How can a small protein grip a helix that mixes oily leucines with charged lysines and ends in a glycine-rich tail? It has to cover the hydrocarbon while leaving the polar groups with partners or with water. That was the problem posed by this site on an OB domain-containing protein from Candidatus Naiadarchaeales. Every structure and every verdict on binding here came from computation, with nothing measured.

The target: MTEMQRPRRAPAMERFISEIRKEDIRVKIFGTISGTENGLAVLEDGTGKIIVDTKEPLEKGEKVIIFGRPIENKGKLELQAEIVKEAPALNEKLYKKAHLLLNKGGL

The starting minibinder: MSLKELLKDLRELVEYVSKLYKKLGKIFDEFLDDFEKNPSEEMKKLLKMLIKAFQLAVSGDPEAKKQLNEFVKAYKKMKKKKQ

The predicted pose of the binder on its target:
């Protein structure tokens, strides 16, 4: 009974694109818009790419933070965006380094 | 990951974040010197706190300032206890 009392909204899991699982409830992804596929933006972070379903107008080269839910569409993972934030000051190299230190660095 | 590799990555982060928060750069350097000398579990907890704040800073998230200040407060409290 008490184990069914989780919050209404789970916190977003920080992920590299390559780490996204379809079972993830909500993810936080940093990356750069690399173009479009079928009229939808494509997000890349150096580990993979993912189509982002959003109404926000995104241009190639934009650095963004996307909070969203991974969904499977025709056997392929896509990201259903809930929040899109511009991240023009993002340092991708150092962001990845910090992420690895926190999650895989043995601290 | 070896301590040497960890410190190398941390020094890169400190260099970058110190340019964003110039008043805090000396404190970051002091902390890394202390950590290298004594990487205790208490110091590792502080390091995780710092790396989380650095991750926000390098993403451009303004919440970084708040978390950096929380780190500084915790580190200074720990230093006073060990005098």
């Amino acid at each position: 009974m008490t184990e069914m009392q989780r919050p209404r909204r789970a916190p977003a899991m920080e992920r590299f694109i390559s780490e996204i699982r379809k079972e993830d409830i909500r993810v936080k992804i940093f990356g750069t818009i690399s173009g479009t596929e079928n009229g939808l933006a494509v997000l890349e972070d150096g580990t993979g790419k993912i189509i982002v379903d959003t109404k926000e107008p995104l241009e190639k080269g934009e650095k963004v933070i996307i909070f969203g839910r991974p969904i499977e569409n025709k056997g392929k993972l896509e990201l259903q965006a809930e929040i899109v934030k511009e991240a023009p000051a993002l340092n991708e190299k150092l962001y990845k380094k910090a992420h690895l230190l926190l999650n895989k660095g043995g601290l | 990951m070896s301590l040497k590799e960890l410190l190398k990555d941390l020094r890169e982060l400190v260099e970058y974040v110190s340019k964003l928060y110039k008043k805090l750069g000396k404190i970051f350097d002091e902390f890394l010197d202390d950590f290298e000398k004594n990487p205790s579990e208490e110091m590792k907890k502080l390091l995780k706190m710092l790396i989380k704040a650095f991750q926000l800073a390098v993403s451009g998230d303004p919440e970084a300032k708040k978390q950096l200040n929380e780190f500084v407060k915790a580190y200074k409290k720990m230093k006073k206890k060990k005098q």

The binder had 83 residues, so higher numbers always belong to the target, and all mutations were the binder's. Its first and third helices lay against the target helix running from Lys93 to Leu102.

## Trial 1

M1Q+L6Q+Q55K+S59T was predicted to improve binding and became the incumbent, the design to beat. On the third helix, Lys55 turned a hydrogen bond with target Glu14 into a salt bridge and also reached His99 and Leu102. Thr59, a methyl group larger than serine, kept target Phe30 and added Leu90 and Tyr95. Gln1 let go of Leu101, while Gln6 hydrogen-bonded to the Gly106 backbone. Any of these gains could have contributed.

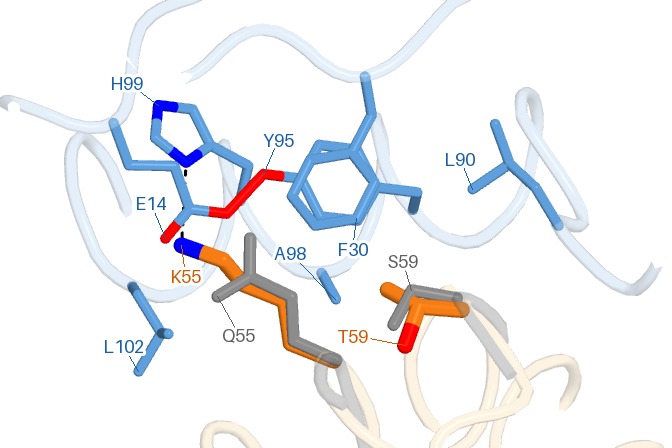
Q55K and S59T are shown with old side chains gray, new ones orange, and target residues including Glu14, Phe30 and Tyr95 blue. In every panel, a dashed line is a polar contact in that particular model; a bond that most other predictions lack is treated as absent in the text.

## Trial 2

E12R+L13F+K48E+K55R was a poorer predicted binder. Arg55 preserved the lysine's contacts, and Phe13 added Lys97. But reversing the charge at first-helix position 12 removed a salt bridge to Lys97 and packing against Leu94, a plausible cause. Glu48 also lost a light touch on Leu107.

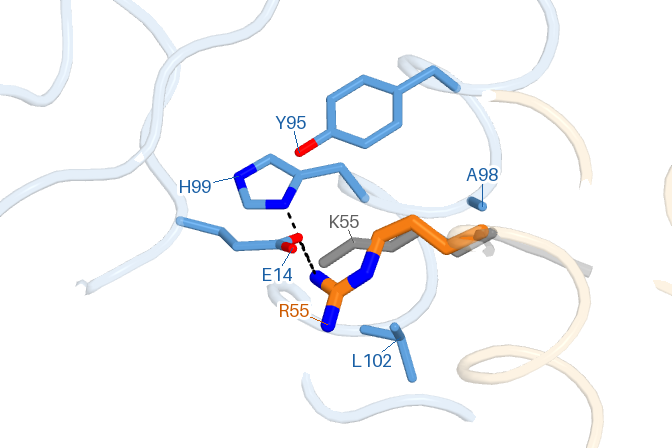
K55R is shown beside target Glu14, Tyr95 and His99.

## Trial 3

With Q6M+E12T+Y16I+K55I, predicted affinity was far lower. The salt bridges to target Glu14 and Lys97 disappeared, as did the backbone hydrogen bonds to Gly106 and Asn91. Ile55 still touched Ala98 and Leu102, but hydrocarbon probably could not make up for the lost polar pairings.

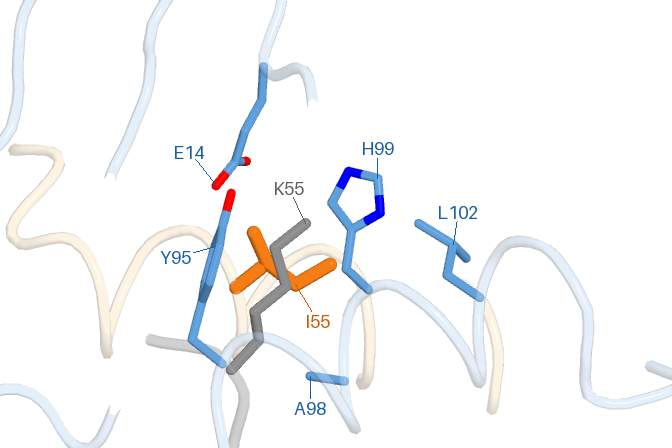
K55I appears with target Glu14, Ala98 and Leu102.

## Trial 4

I51V+N69E was predicted to be neutral, so the incumbent stayed. Though smaller than isoleucine, Val51 on the third helix still met Ala98, Leu101 and Leu102. Position 69, on the fourth helix, made no lasting contact either way.

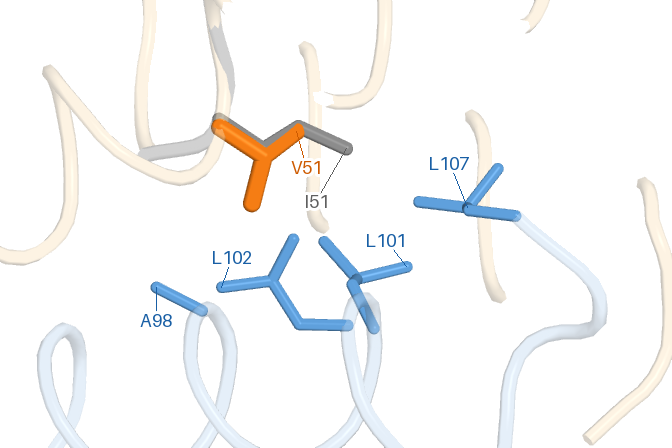
I51V is drawn among target Ala98, Leu101 and Leu102.

## Trial 5

L10F+L13I+I51F+K55P was predicted to impair binding severely. Pro55 gave up the bridge to target Glu14, and proline, lacking an amide hydrogen, may also have strained the helix. Phe51 lost Ala98 and Ile13 lost Leu94, while Phe10 stayed against Leu101.

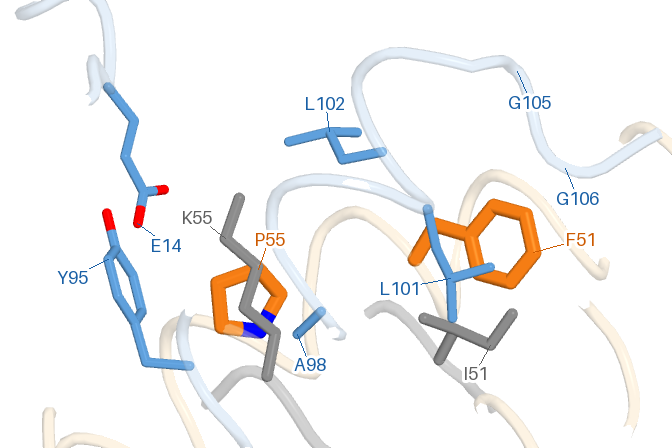
K55P and I51F are shown with target Glu14, Tyr95 and Leu101.

## Trial 6

Q6M+L13F+K44R+L47I left predicted affinity about unchanged and was not kept. Met6 lost the hydrogen bond to the target's tail and Arg44 left Leu107, which Ile47 still touched. Meanwhile Phe13 gained Lys97, and binder Glu12 paired with Lys93. Gains and losses may have cancelled.

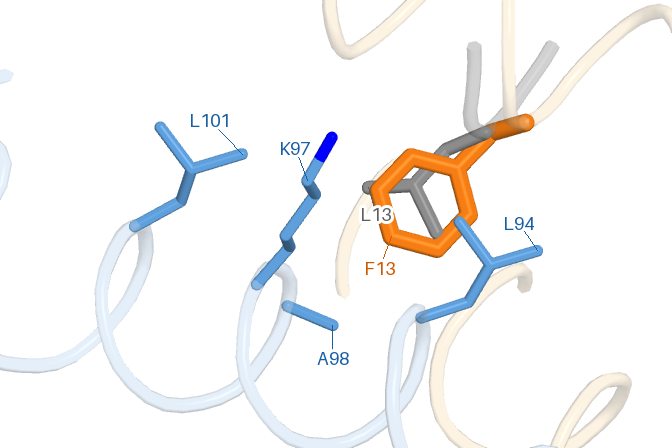
L13F appears beside target Leu94, Lys97 and Ala98.

## Trial 7

Y16L+I51S+K55D+G60A was predicted to be strongly deleterious. The binder could not be placed reliably, so we can only reason from the old contacts. Asp55 would have faced the like charge of target Glu14, and Ser51 would have offered a small polar group to a hydrophobic patch.

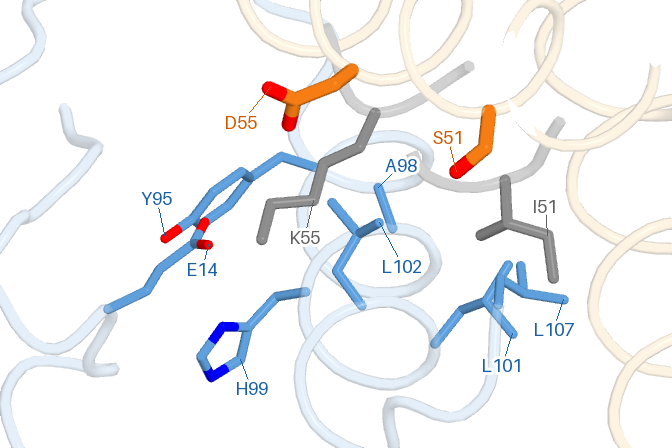
K55D and I51S are drawn with target Glu14, Ala98 and Leu102.

## Trial 8

L3Y+Q6H+L13Y+K44N made a much poorer predicted binder. Tyr13 gained hydrogen bonds to the backbone of Leu94 and Ala98, but consider the tail: binder positions 3, 6, 44 and 47 all lost Leu107, and the bond to Gly106 went too. Releasing the tail may have outweighed anything gained.

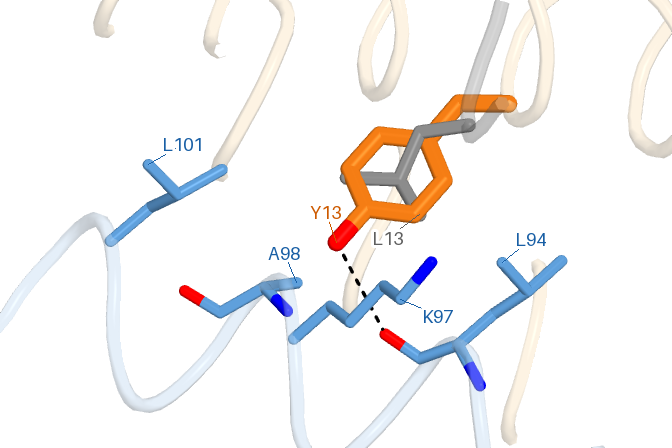
L13Y is shown against target Leu94, Lys97 and Ala98.

## Trial 9

I51V+K52I was predicted to boost binding, and both mutations were carried forward. Val51 added Leu107 to its contacts, Ile52 took over lysine's place against Leu102, and binder Gln6 shifted its hydrogen bond to Gly105. Since the variant with I51V in trial 4 had been neutral, the likelier contributor was Ile52, an uncharged, oily neighbour for a leucine.

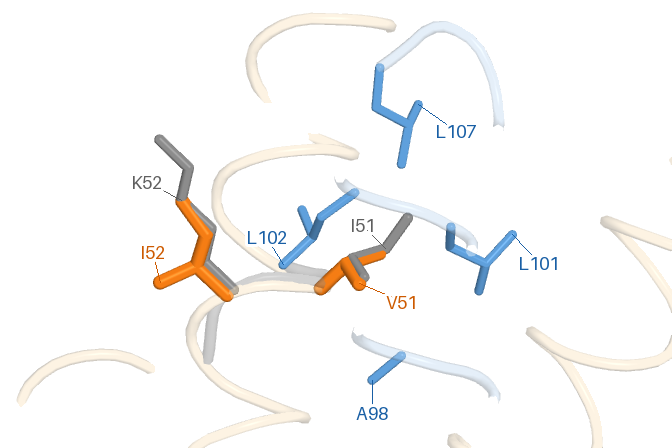
I51V and K52I appear with target Leu101, Leu102 and Leu107.

## Trial 10

Predicted affinity was far lower for L13W+V51E, and no trustworthy arrangement of the complex emerged. Glu51 would have put a charge among target leucines, while tryptophan may have been too bulky beside Leu94 and Ala98.

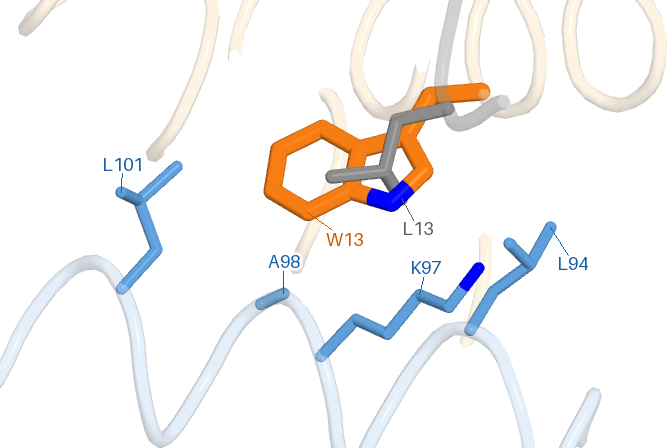
L13W is drawn near target Leu94, Ala98 and Leu101.

## Trial 11

Q1S+Y16L+K48I+K55N was predicted to diminish binding sharply. The new contacts were too uncertain to read. Short, neutral Asn55 could not have supplied a salt bridge to target Glu14, and Leu16 may have covered Asn91 and Leu94 less well than tyrosine.

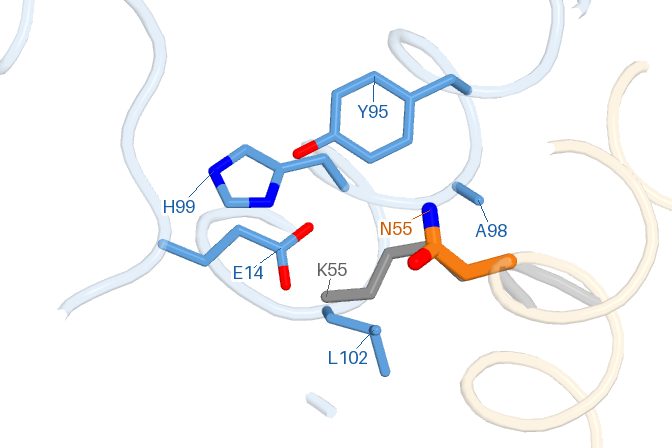
K55N, laid onto the earlier design's pose, is shown near target Glu14 and Tyr95.

## Trial 12

Q6I+L47A+I52K+T59S was predicted to impair binding. Ser59 kept target Phe30 but lost Leu90 and Tyr95, suggesting that threonine's methyl had been useful. Ile6 also forfeited the hydrogen bond to Gly105, Ala47 offered Leu107 less surface, and Lys52 returned a charge beside Leu102, so the cause could have been shared.

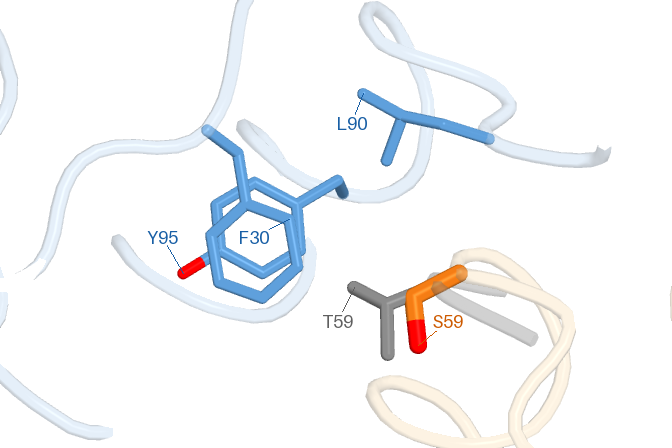
T59S appears with target Phe30, Leu90 and Tyr95.

## Trial 13

L10I+E36A+K48R+K66A was a better predicted binder and took over as the incumbent. Where Lys48 had simply rested against Leu107, Arg48 packed against both Leu102 and Leu107 and hydrogen-bonded to their backbones. Its broad guanidinium group suits such bridging and offered the likeliest explanation, though it was never tried alone. Ile10 kept Leu101, and positions 36 and 66 lay outside the interface.

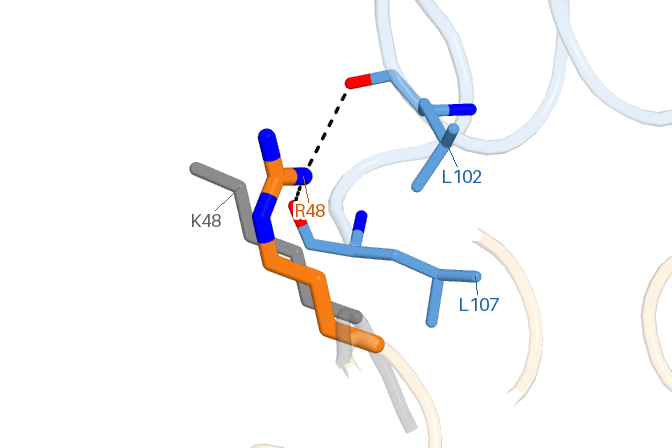
K48R is shown with target Leu102 and Leu107.

## Trial 14

For D9S+E12S+R48M+K55A, predicted affinity was much lower, and the binder's placement was unreliable. The old side chains had formed salt bridges with target Glu14, Lys93 and Lys97 and hydrogen bonds to the tail. Removing them together presumably stripped away much of what oriented the binder.

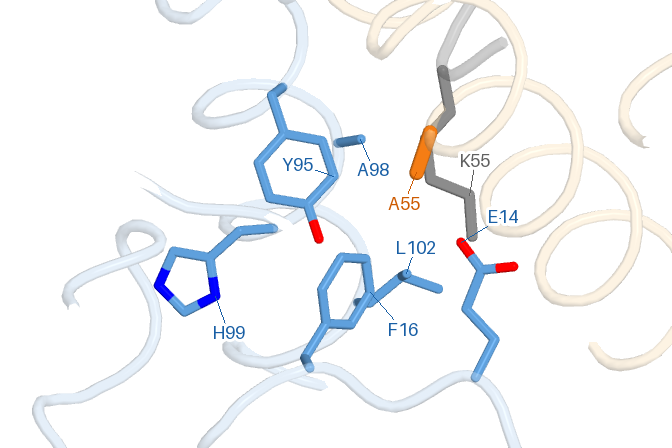
K55A is drawn with target Glu14, Tyr95 and Leu102.

## Trial 15

Q1I+Q6L+V51E+K55F was predicted to be highly deleterious. Phe55 touched more of the target than lysine had, including target Phe30, but could form no salt bridge. Glu51 retained only Leu101, and Leu6 lost the bond to Gly105. Wider packing apparently did not compensate for mismatched chemistry.

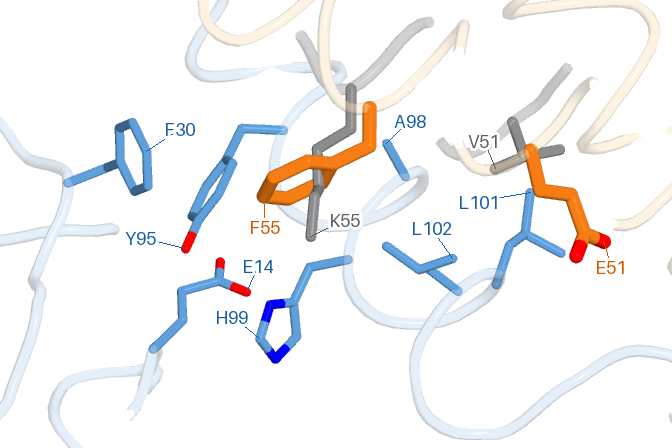
K55F and V51E appear among target Glu14, Phe30 and Leu101.

## Trial 16

L13M+Y16T+L47W+V58F gave a far poorer predicted binder. Met13 traded Leu94 for Lys97 and Leu101, and Thr16 lost Asn91. Yet Trp47 gained Leu101, and Phe58 kept its backbone hydrogen bond to Asn91. The contacts did not readily explain so large a drop, although crowding by the new rings was possible.

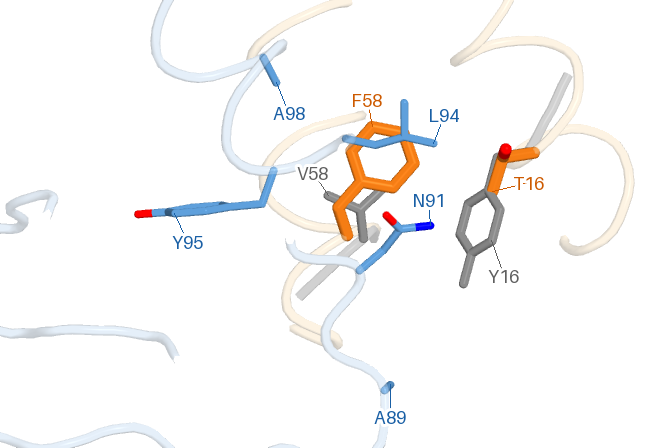
V58F and Y16T are shown around target Asn91, Leu94 and Tyr95.

## Trial 17

D9E+E12I+Y16F+K55A was predicted to diminish binding greatly. Binder Phe16 kept the tyrosine's contacts, but the salt bridges to target Glu14, Lys93 and Lys97 all vanished, and Ala55 only grazed the target helix. Even Glu9, still acidic, failed to pair with Lys97, hinting that geometry mattered alongside charge.

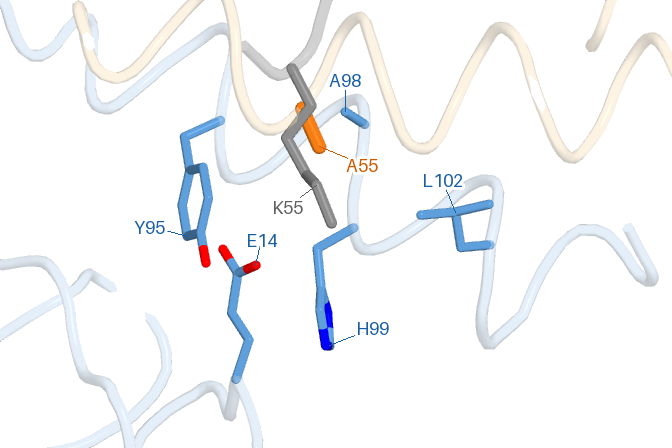
K55A appears near target Glu14, Tyr95 and Ala98.

## Trial 18

With Q6Y+Y16H+R48I+V51N, predicted affinity was far lower. Tyr6 and Ile48 lost the hydrogen bonds to the target backbone, polar Asn51 kept only Leu102, and His16 lost Asn91. The hold on both the tail and the hydrophobic patch had probably loosened.

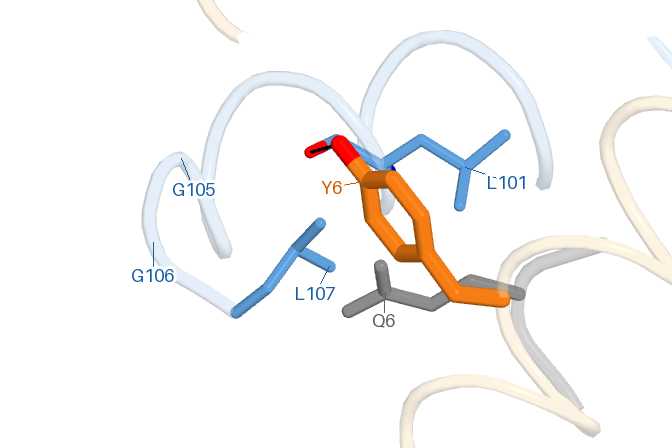
Q6Y is drawn with target Leu101, Gly105 and Leu107.

## What this target wants

The best design came from trial 13 and was a far better predicted binder than the start. It carried M1Q+L6Q+L10I+E36A+K48R+I51V+K52I+Q55K+S59T+K66A.

Its sequence: QSLKEQLKDIRELVEYVSKLYKKLGKIFDEFLDDFAKNPSEEMKKLLRMLVIAFKLAVTGDPEAKAQLNEFVKAYKKMKKKKQ

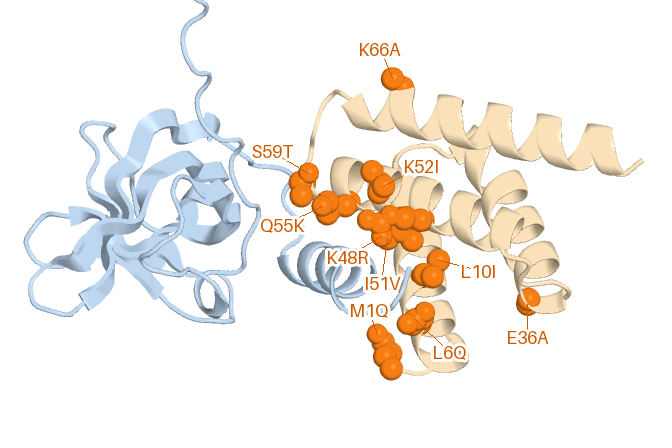
The final complex is shown with the target pale blue, the binder pale orange, and side chains that differ from the start as orange spheres.

The predictions favored a core of moderately sized aliphatic side chains: binder Ile10, Leu13, Leu47, Val51, Ile52 and Val58, covering the target from Leu94 to Leu107. At one end, binder Tyr16 lay against Asn91 and Leu94, and Thr59 met target Phe30, Leu90 and Tyr95.

Around that core, they favored matched polar partners: a long, positive side chain at binder position 55 for target Glu14, acids at 9 and 12 for the target's lysines, and hydrogen-bond donors at 6 and 48, here glutamine and arginine, for the backbone in and near the tail.

They disfavored variants with a neutral or acidic residue at 55, a polar one at 51, no acid at 12, or tyrosine or tryptophan at 13, although phenylalanine there could be tolerated. Because the mutations always came in groups, each of these preferences remains an inference.